Researcher: Which surface does the binder cover on this Asp23/Gls24 family envelope stress response protein from Williamsia? The binder is a 65-residue minibinder.

Target: MSSDAEVADAVVAATTSVPGVTGLNSGRFGEVATYTAGRRIVGVRLQEFSGEVHIEVDLSRNVMDTADAVRAAAEKASGRTITVIVEDVTVADPPPGEIADHDAVVGTQDPPGLAAADGDR

Starting binder: SIFDEAIELLRRENITVREIMQKVMEFNRRGLIDEIREFLEQILEKYDDPRIRRVARRLLAQFRR

A model of the two together, with the target as the first chain:
Amino acid sequence: MSSDAEVADAVVAATTSVPGVTGLNSGRFGEVATYTAGRRIVGVRLQEFSGEVHIEVDLSRNVMDTADAVRAAAEKASGRTITVIVEDVTVADPPPGEIADHDAVVGTQDPPGLAAADGDR
Amino acid sequence: SIFDEAIELLRRENITVREIMQKVMEFNRRGLIDEIREFLEQILEKYDDPRIRRVARRLLAQFRR
């Protein structure tokens, strides 16, 4: 029978050990956290029999597999029913010189004045 | 309905990664893979934001027919 602080710490450890998790996320306004004795544990909100874990995931892995693995690991670590919220994703940018140069030339330098500026690709 | 919600999201001027992920996960829980693909294809048709487009393309690759 662990305190919410100990449970939240265990959930963080379990969550960050899942391949494809790139971080915990406190929500758009920083509202998802567990506060203990002067510490802020990001991305975990616990209730007596349930909890939420808000994560960021790597898109190079199947995001549904990652989310399910987090749910399972967090439930095992907490003994509670866990809802996983994917707040954001990590997307590897293409090498800067390949795509950014083409887009940057079109989009960042002043066009000749006749350019059809568009974001379509 | 979940379909109506997706349609309403696609009417907005801007859409967030969280909103995209929420709908994809909702459709996936119901096994609605074709609907996931259609939703992501419509994102690519409507939105110009390079990050949103890259996310949609990467997710499409994960939900093959």

Modeller: It covers a largely hydrophobic patch: the target's helical Val63 and Met64, strand residues Val86 and Val89, and loop residue Leu59, with acidic Glu87, Asp88 and Asp93 alongside. Every structure and outcome here is a prediction, with no measured affinity behind it. Each round is compared with the parent, the best design so far.

Researcher: The binder's Met25, in helix 2, rests against target Met64 and Val86. Does predicted binding rise after Met25Ile?

Modeller: No, it falls sharply, and no reliable pose emerges. Isoleucine branches close to the backbone and probably lacks the reach this spot needs.

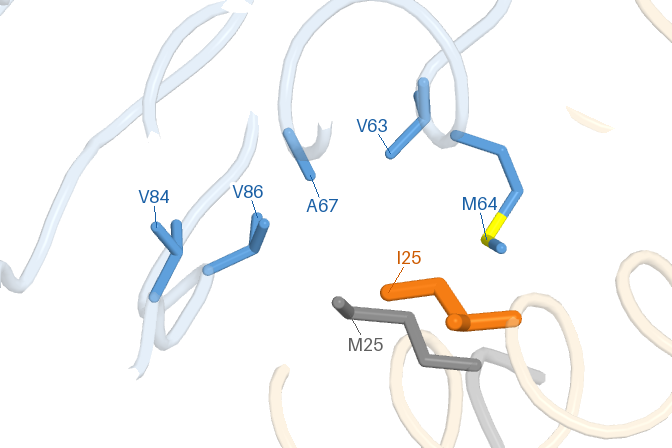
Met25Ile near target Val63, Met64 and Val86, with the old side chain gray, the new one orange and target residues blue. Dashes in these pictures mark polar contacts in a single prediction; the discussion ignores those that don't recur across predictions.

Researcher: In helix 2, binder Arg18 forms a salt bridge with target Glu87, and binder Met21 touches target Val63, Val86 and Val89. Would Arg18Lys with Met21Glu strengthen modelled binding?

Modeller: No, it would weaken greatly, leaving the placement uncertain. Burying a charge among valines is a likely cost, though the pair cannot be separated.

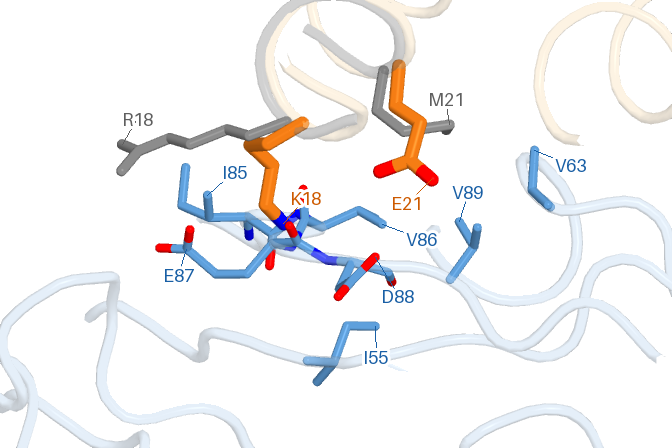
Arg18Lys and Met21Glu, overlaid on the parent's pose, near target Val63, Val86, Glu87 and Val89.

Researcher: Binder Ile43, in helix 3, and Asp48, in a loop, have no lasting target contact. After Ile43Val and Asp48Lys, does predicted binding go down?

Modeller: No, it stays about level, and the parent stands. Neither new residue engages the target. Binder Arg54 loses its salt bridge to target Asp93, apparently at little cost.

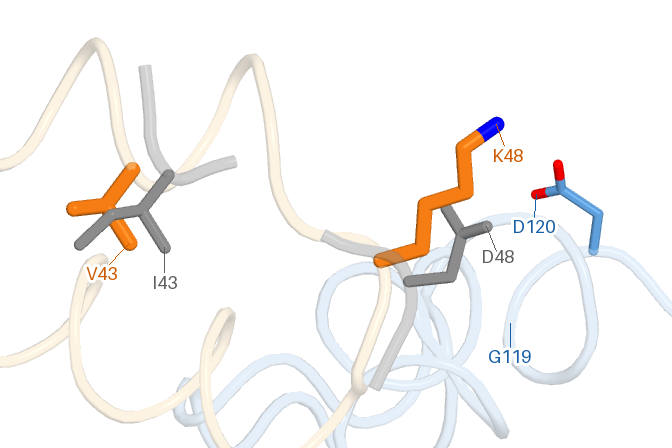
Ile43Val and Asp48Lys, with target Gly119 and Asp120.

Researcher: Binder Val17, in helix 2, meets target Asp88 and Val89. The binder's Leu59, in helix 4, meets the target's Leu59 and Val63. Is Val17Ile with Leu59Asn a downgrade?

Modeller: Yes, a predicted downgrade. Ile17 keeps the same partners, but the new asparagine only grazes target Met64. The binder shifts, and its Gln62 loses hydrogen bonds to the target backbone. A short polar side chain probably suits this greasy spot poorly.

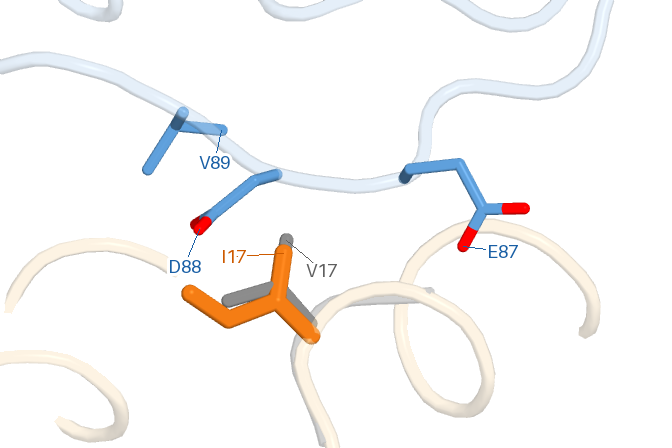
Val17Ile near target Glu87, Asp88 and Val89, with the parent overlaid on the new pose.

Researcher: Binder Gln62, in helix 4, hydrogen-bonds to the backbone of target Leu59, Arg61 and Val63 and touches target Asn62. Does computed binding rise after Gln62Asn, together with Asp48Glu at that non-contacting loop position?

Modeller: No, it falls. The new asparagine still touches target Asn62 but loses the hydrogen bonds, perhaps because its amide is a carbon short. Binder Glu48 makes no steady contact.

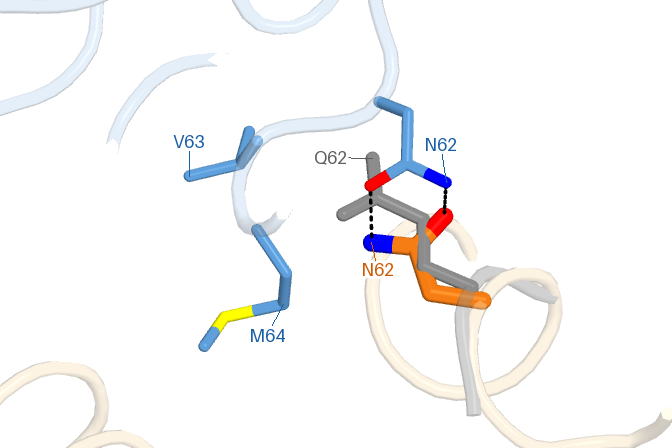
Gln62Asn near target Asn62, Val63 and Met64, with the parent overlaid on the new pose.

Researcher: Binder Arg53, in helix 4, has no regular partner on the target. Would Arg53Tyr make predicted binding stronger?

Modeller: No, it would weaken instead. Tyrosine finds no partner either, the pose moves, and binder Val55 leaves target Leu59. The contacts do not explain that movement.

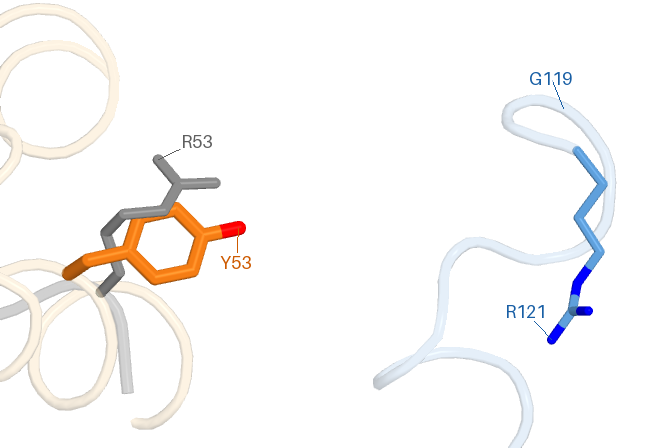
Arg53Tyr, with target Gly119 and Arg121.

Researcher: In helix 4, binder Arg54 touches target Val91 and Pro94 and pairs with Asp93, while binder Arg58 lies against target Leu59. After Arg54Phe and Arg58Gln, does modelled binding drop?

Modeller: No, it stays roughly level, so the parent remains. In a shifted pose, Phe54 meets target Leu59 and Val91, and Gln58 still touches that leucine. Hydrophobic packing may offset the lost salt bridge.

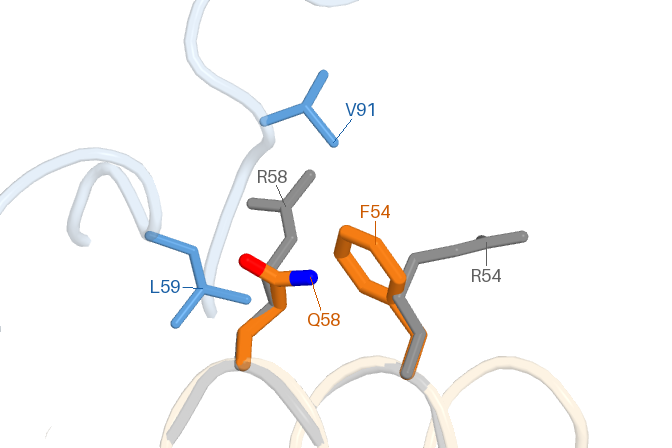
Arg54Phe and Arg58Gln near target Leu59 and Val91, with the parent overlaid on the new pose.

Researcher: Binder Phe63, in the terminal loop, leans on target Met64. Should Phe63Val, with Arg53Met away from the contacts, count as a downgrade?

Modeller: Yes, a large predicted downgrade, without a convincing pose. Valine may be too small to cover the methionine, although Arg53Met could contribute.

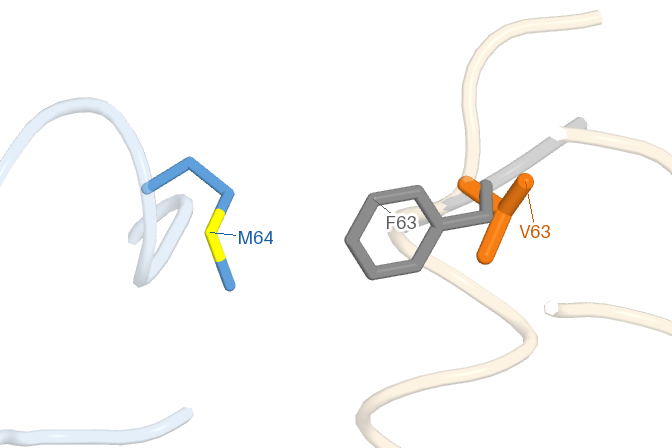
Phe63Val, overlaid on the parent's pose, beside target Met64.

Researcher: Binder Val24, in helix 2, just brushes target Met64, and binder Gln62 bonds to the target backbone. Does predicted binding rise after Val24Ala and Gln62His?

Modeller: No, it falls. Ala24 brushes the same methionine, while His62 touches target Asn62 without the hydrogen bonds. Its ring probably cannot reproduce the amide's geometry.

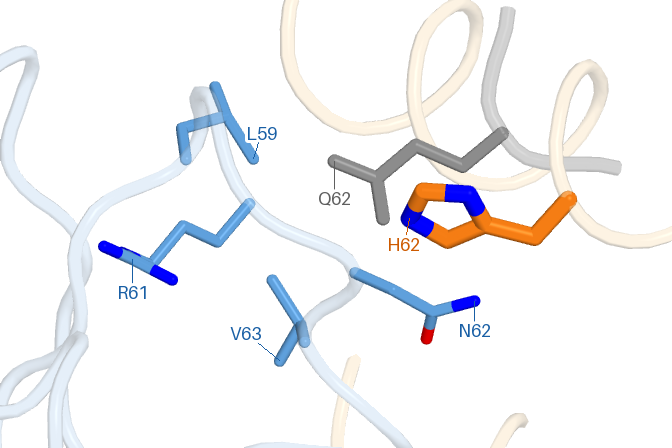
Gln62His near target Leu59, Arg61, Asn62 and Val63.

Researcher: Binder Leu59 and Phe63 together cover target Leu59, Val63 and Met64. Would Leu59Ala with Phe63His strengthen computed binding?

Modeller: No, it would weaken severely, with no dependable pose. Both replacements remove hydrophobic surface, which plausibly leaves the patch poorly covered.

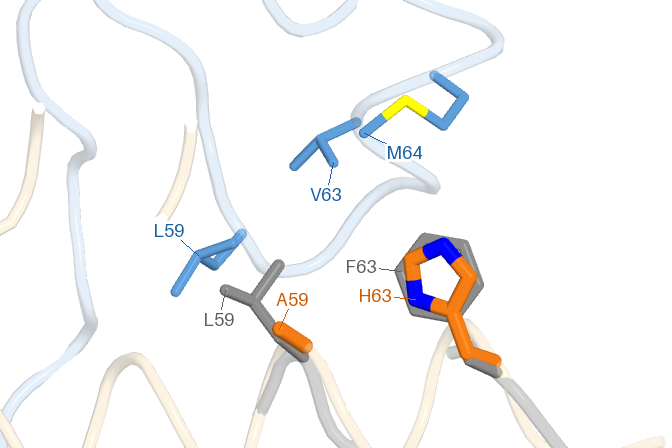
Leu59Ala and Phe63His, overlaid on the parent's pose, near target Leu59, Val63 and Met64.

Researcher: What about Gln62Met alone, at the binder's link to the target backbone? Does predicted binding go down?

Modeller: Yes, it goes down, and the pose is uncertain. Methionine has similar length but no amide, suggesting that the hydrogen bonds matter, as the asparagine and histidine variants also imply.

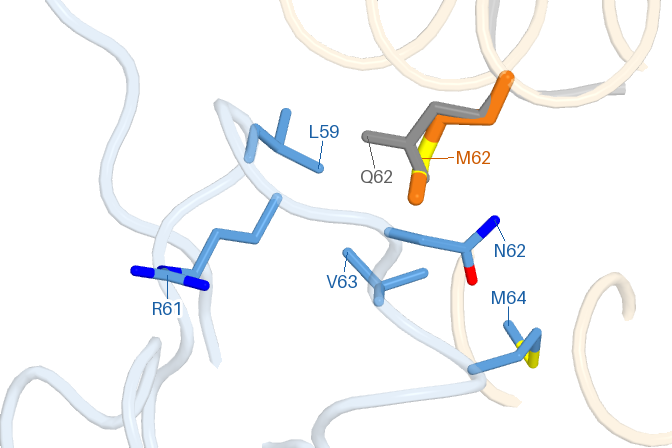
Gln62Met, overlaid on the parent's pose, near target Leu59, Arg61 and Val63.

Researcher: Return to binder Leu59, on target Leu59 and Val63, and binder Phe63, on target Met64. Is Leu59Gln with Phe63Tyr a downgrade?

Modeller: Yes, the prediction is worse. Both new residues only skim those partners, and binder Gln62 loses part of its backbone bonding. Added polarity may loosen this corner.

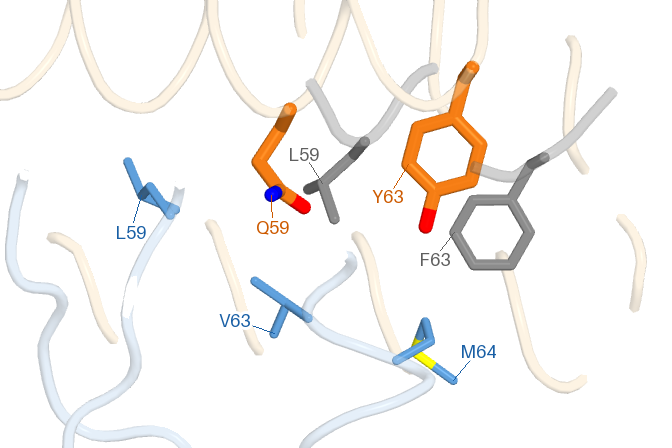
Leu59Gln and Phe63Tyr near target Leu59, Val63 and Met64.

Researcher: Binder Glu45, in helix 3, has no steady target contact, while binder Arg54 reaches target Val91, Pro94 and Asp93. Does modelled binding rise after Glu45Lys and Arg54Lys?

Modeller: Yes, it rises, and this becomes the parent. Lys45 makes no lasting contact, Lys54 keeps only target Val91, and binder Val55 leaves target Leu59 as the pose shifts. Contacts do not explain the gain, though extra positive charge might suit this acidic target.

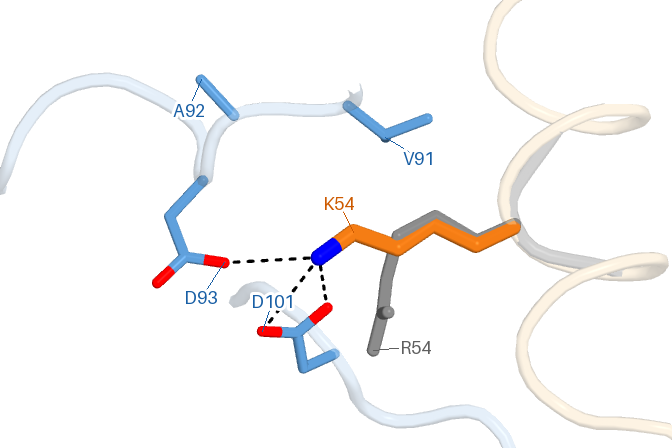
Arg54Lys near target Val91 and Asp93, with the previous parent overlaid on the new pose.

Researcher: Binder Arg57, in helix 4, holds no target residue, and binder Phe63 still meets target Met64. Would Arg57Thr with Phe63Leu strengthen predicted binding?

Modeller: No, it would weaken greatly, and no trustworthy pose appears. Leucine may not substitute for the flat ring, but threonine could also unsettle the helix.

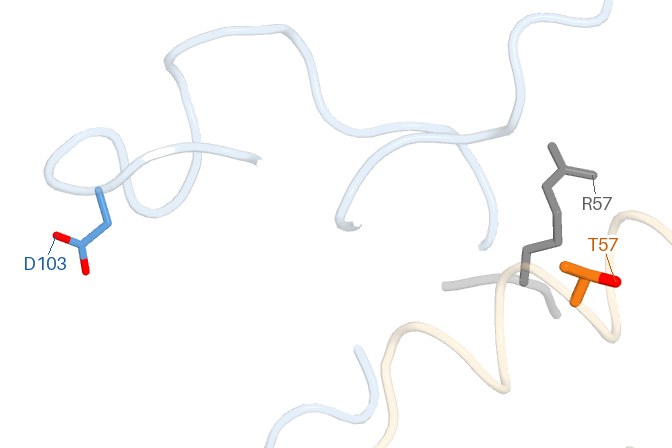
Arg57Thr, with target Asp103.

Researcher: Binder Ile7, in helix 1, lies outside the contacts, and binder Asn28, in helix 2, touches target Met64. After Ile7Ala and Asn28His, does computed binding go down?

Modeller: No, it goes up instead, and both carry forward. Ala7 stays out of contact, and His28 keeps target Met64. The pose shifts, parting binder Val17 from target Val89 and binder Met21 from target Val63. A ring may suit the methionine, but neither replacement can take sole credit.

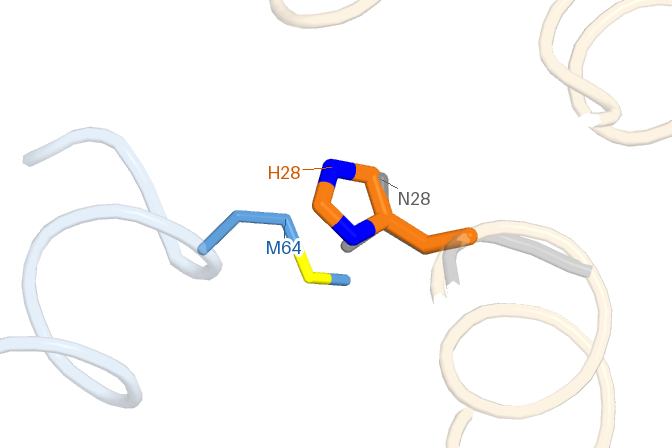
Asn28His beside target Met64, with the previous parent overlaid on the new pose.

Researcher: Binder Met25 still sits against target Met64 and Val86. Is Met25Phe a downgrade?

Modeller: No, a predicted upgrade, and it is kept. Phe25 retains both partners and adds target Val63 and Ala67. Binder Val17 regains target Val89, and binder Val55 regains target Leu59. The broad ring seems to fill space that methionine only partly fills and isoleucine cannot reach.

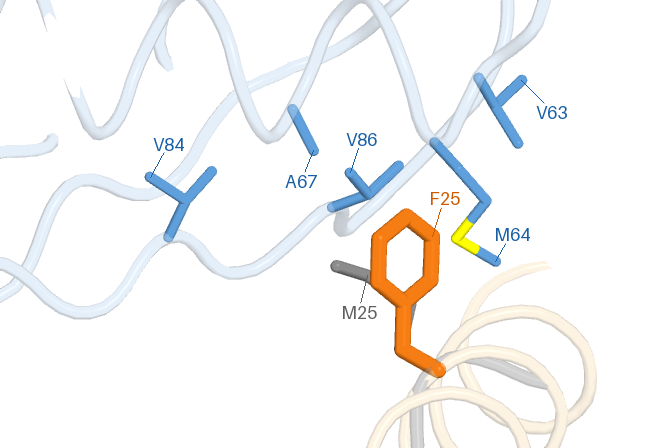
Met25Phe near target Val63, Met64, Ala67 and Val86.

Researcher: Which design is best overall, and what does this target want?

Modeller: The best combines Ile7Ala, Met25Phe, Asn28His, Glu45Lys and Arg54Lys. Its modelled interface is confident, and it is predicted to bind far better than the start.

Final binder: SIFDEAAELLRRENITVREIMQKVFEFHRRGLIDEIREFLEQILKKYDDPRIRKVARRLLAQFRR

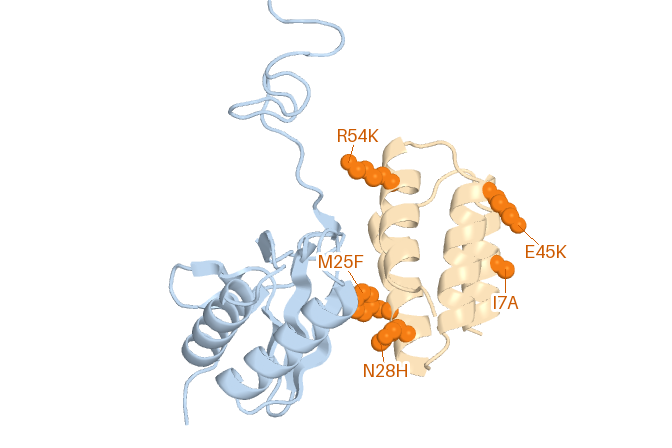
The final complex, with the target pale blue, the binder pale orange and changed side chains as orange spheres.

Modeller: The predictions favor hydrophobic coverage of the target's Leu59, Val63, Met64, Ala67, Val86 and Val89. On the binder, that means a broad aromatic Phe25, supported by nonpolar Val17, Met21, Val55, Leu59 and Phe63, with His28 beside the target's methionine. They also favor binder Gln62, whose amide reaches the target backbone.

Binder Arg18 and Arg51 keep salt bridges to target Glu87 and Asp88, though neither is tested alone, while the bridge to target Asp93 looks dispensable. The predictions argue against isoleucine at binder position 25, tyrosine at 53 and losing the glutamine at 62. Less firmly, since those replacements come in pairs, they discourage a charge at 21 and smaller or more polar side chains at 59 and 63.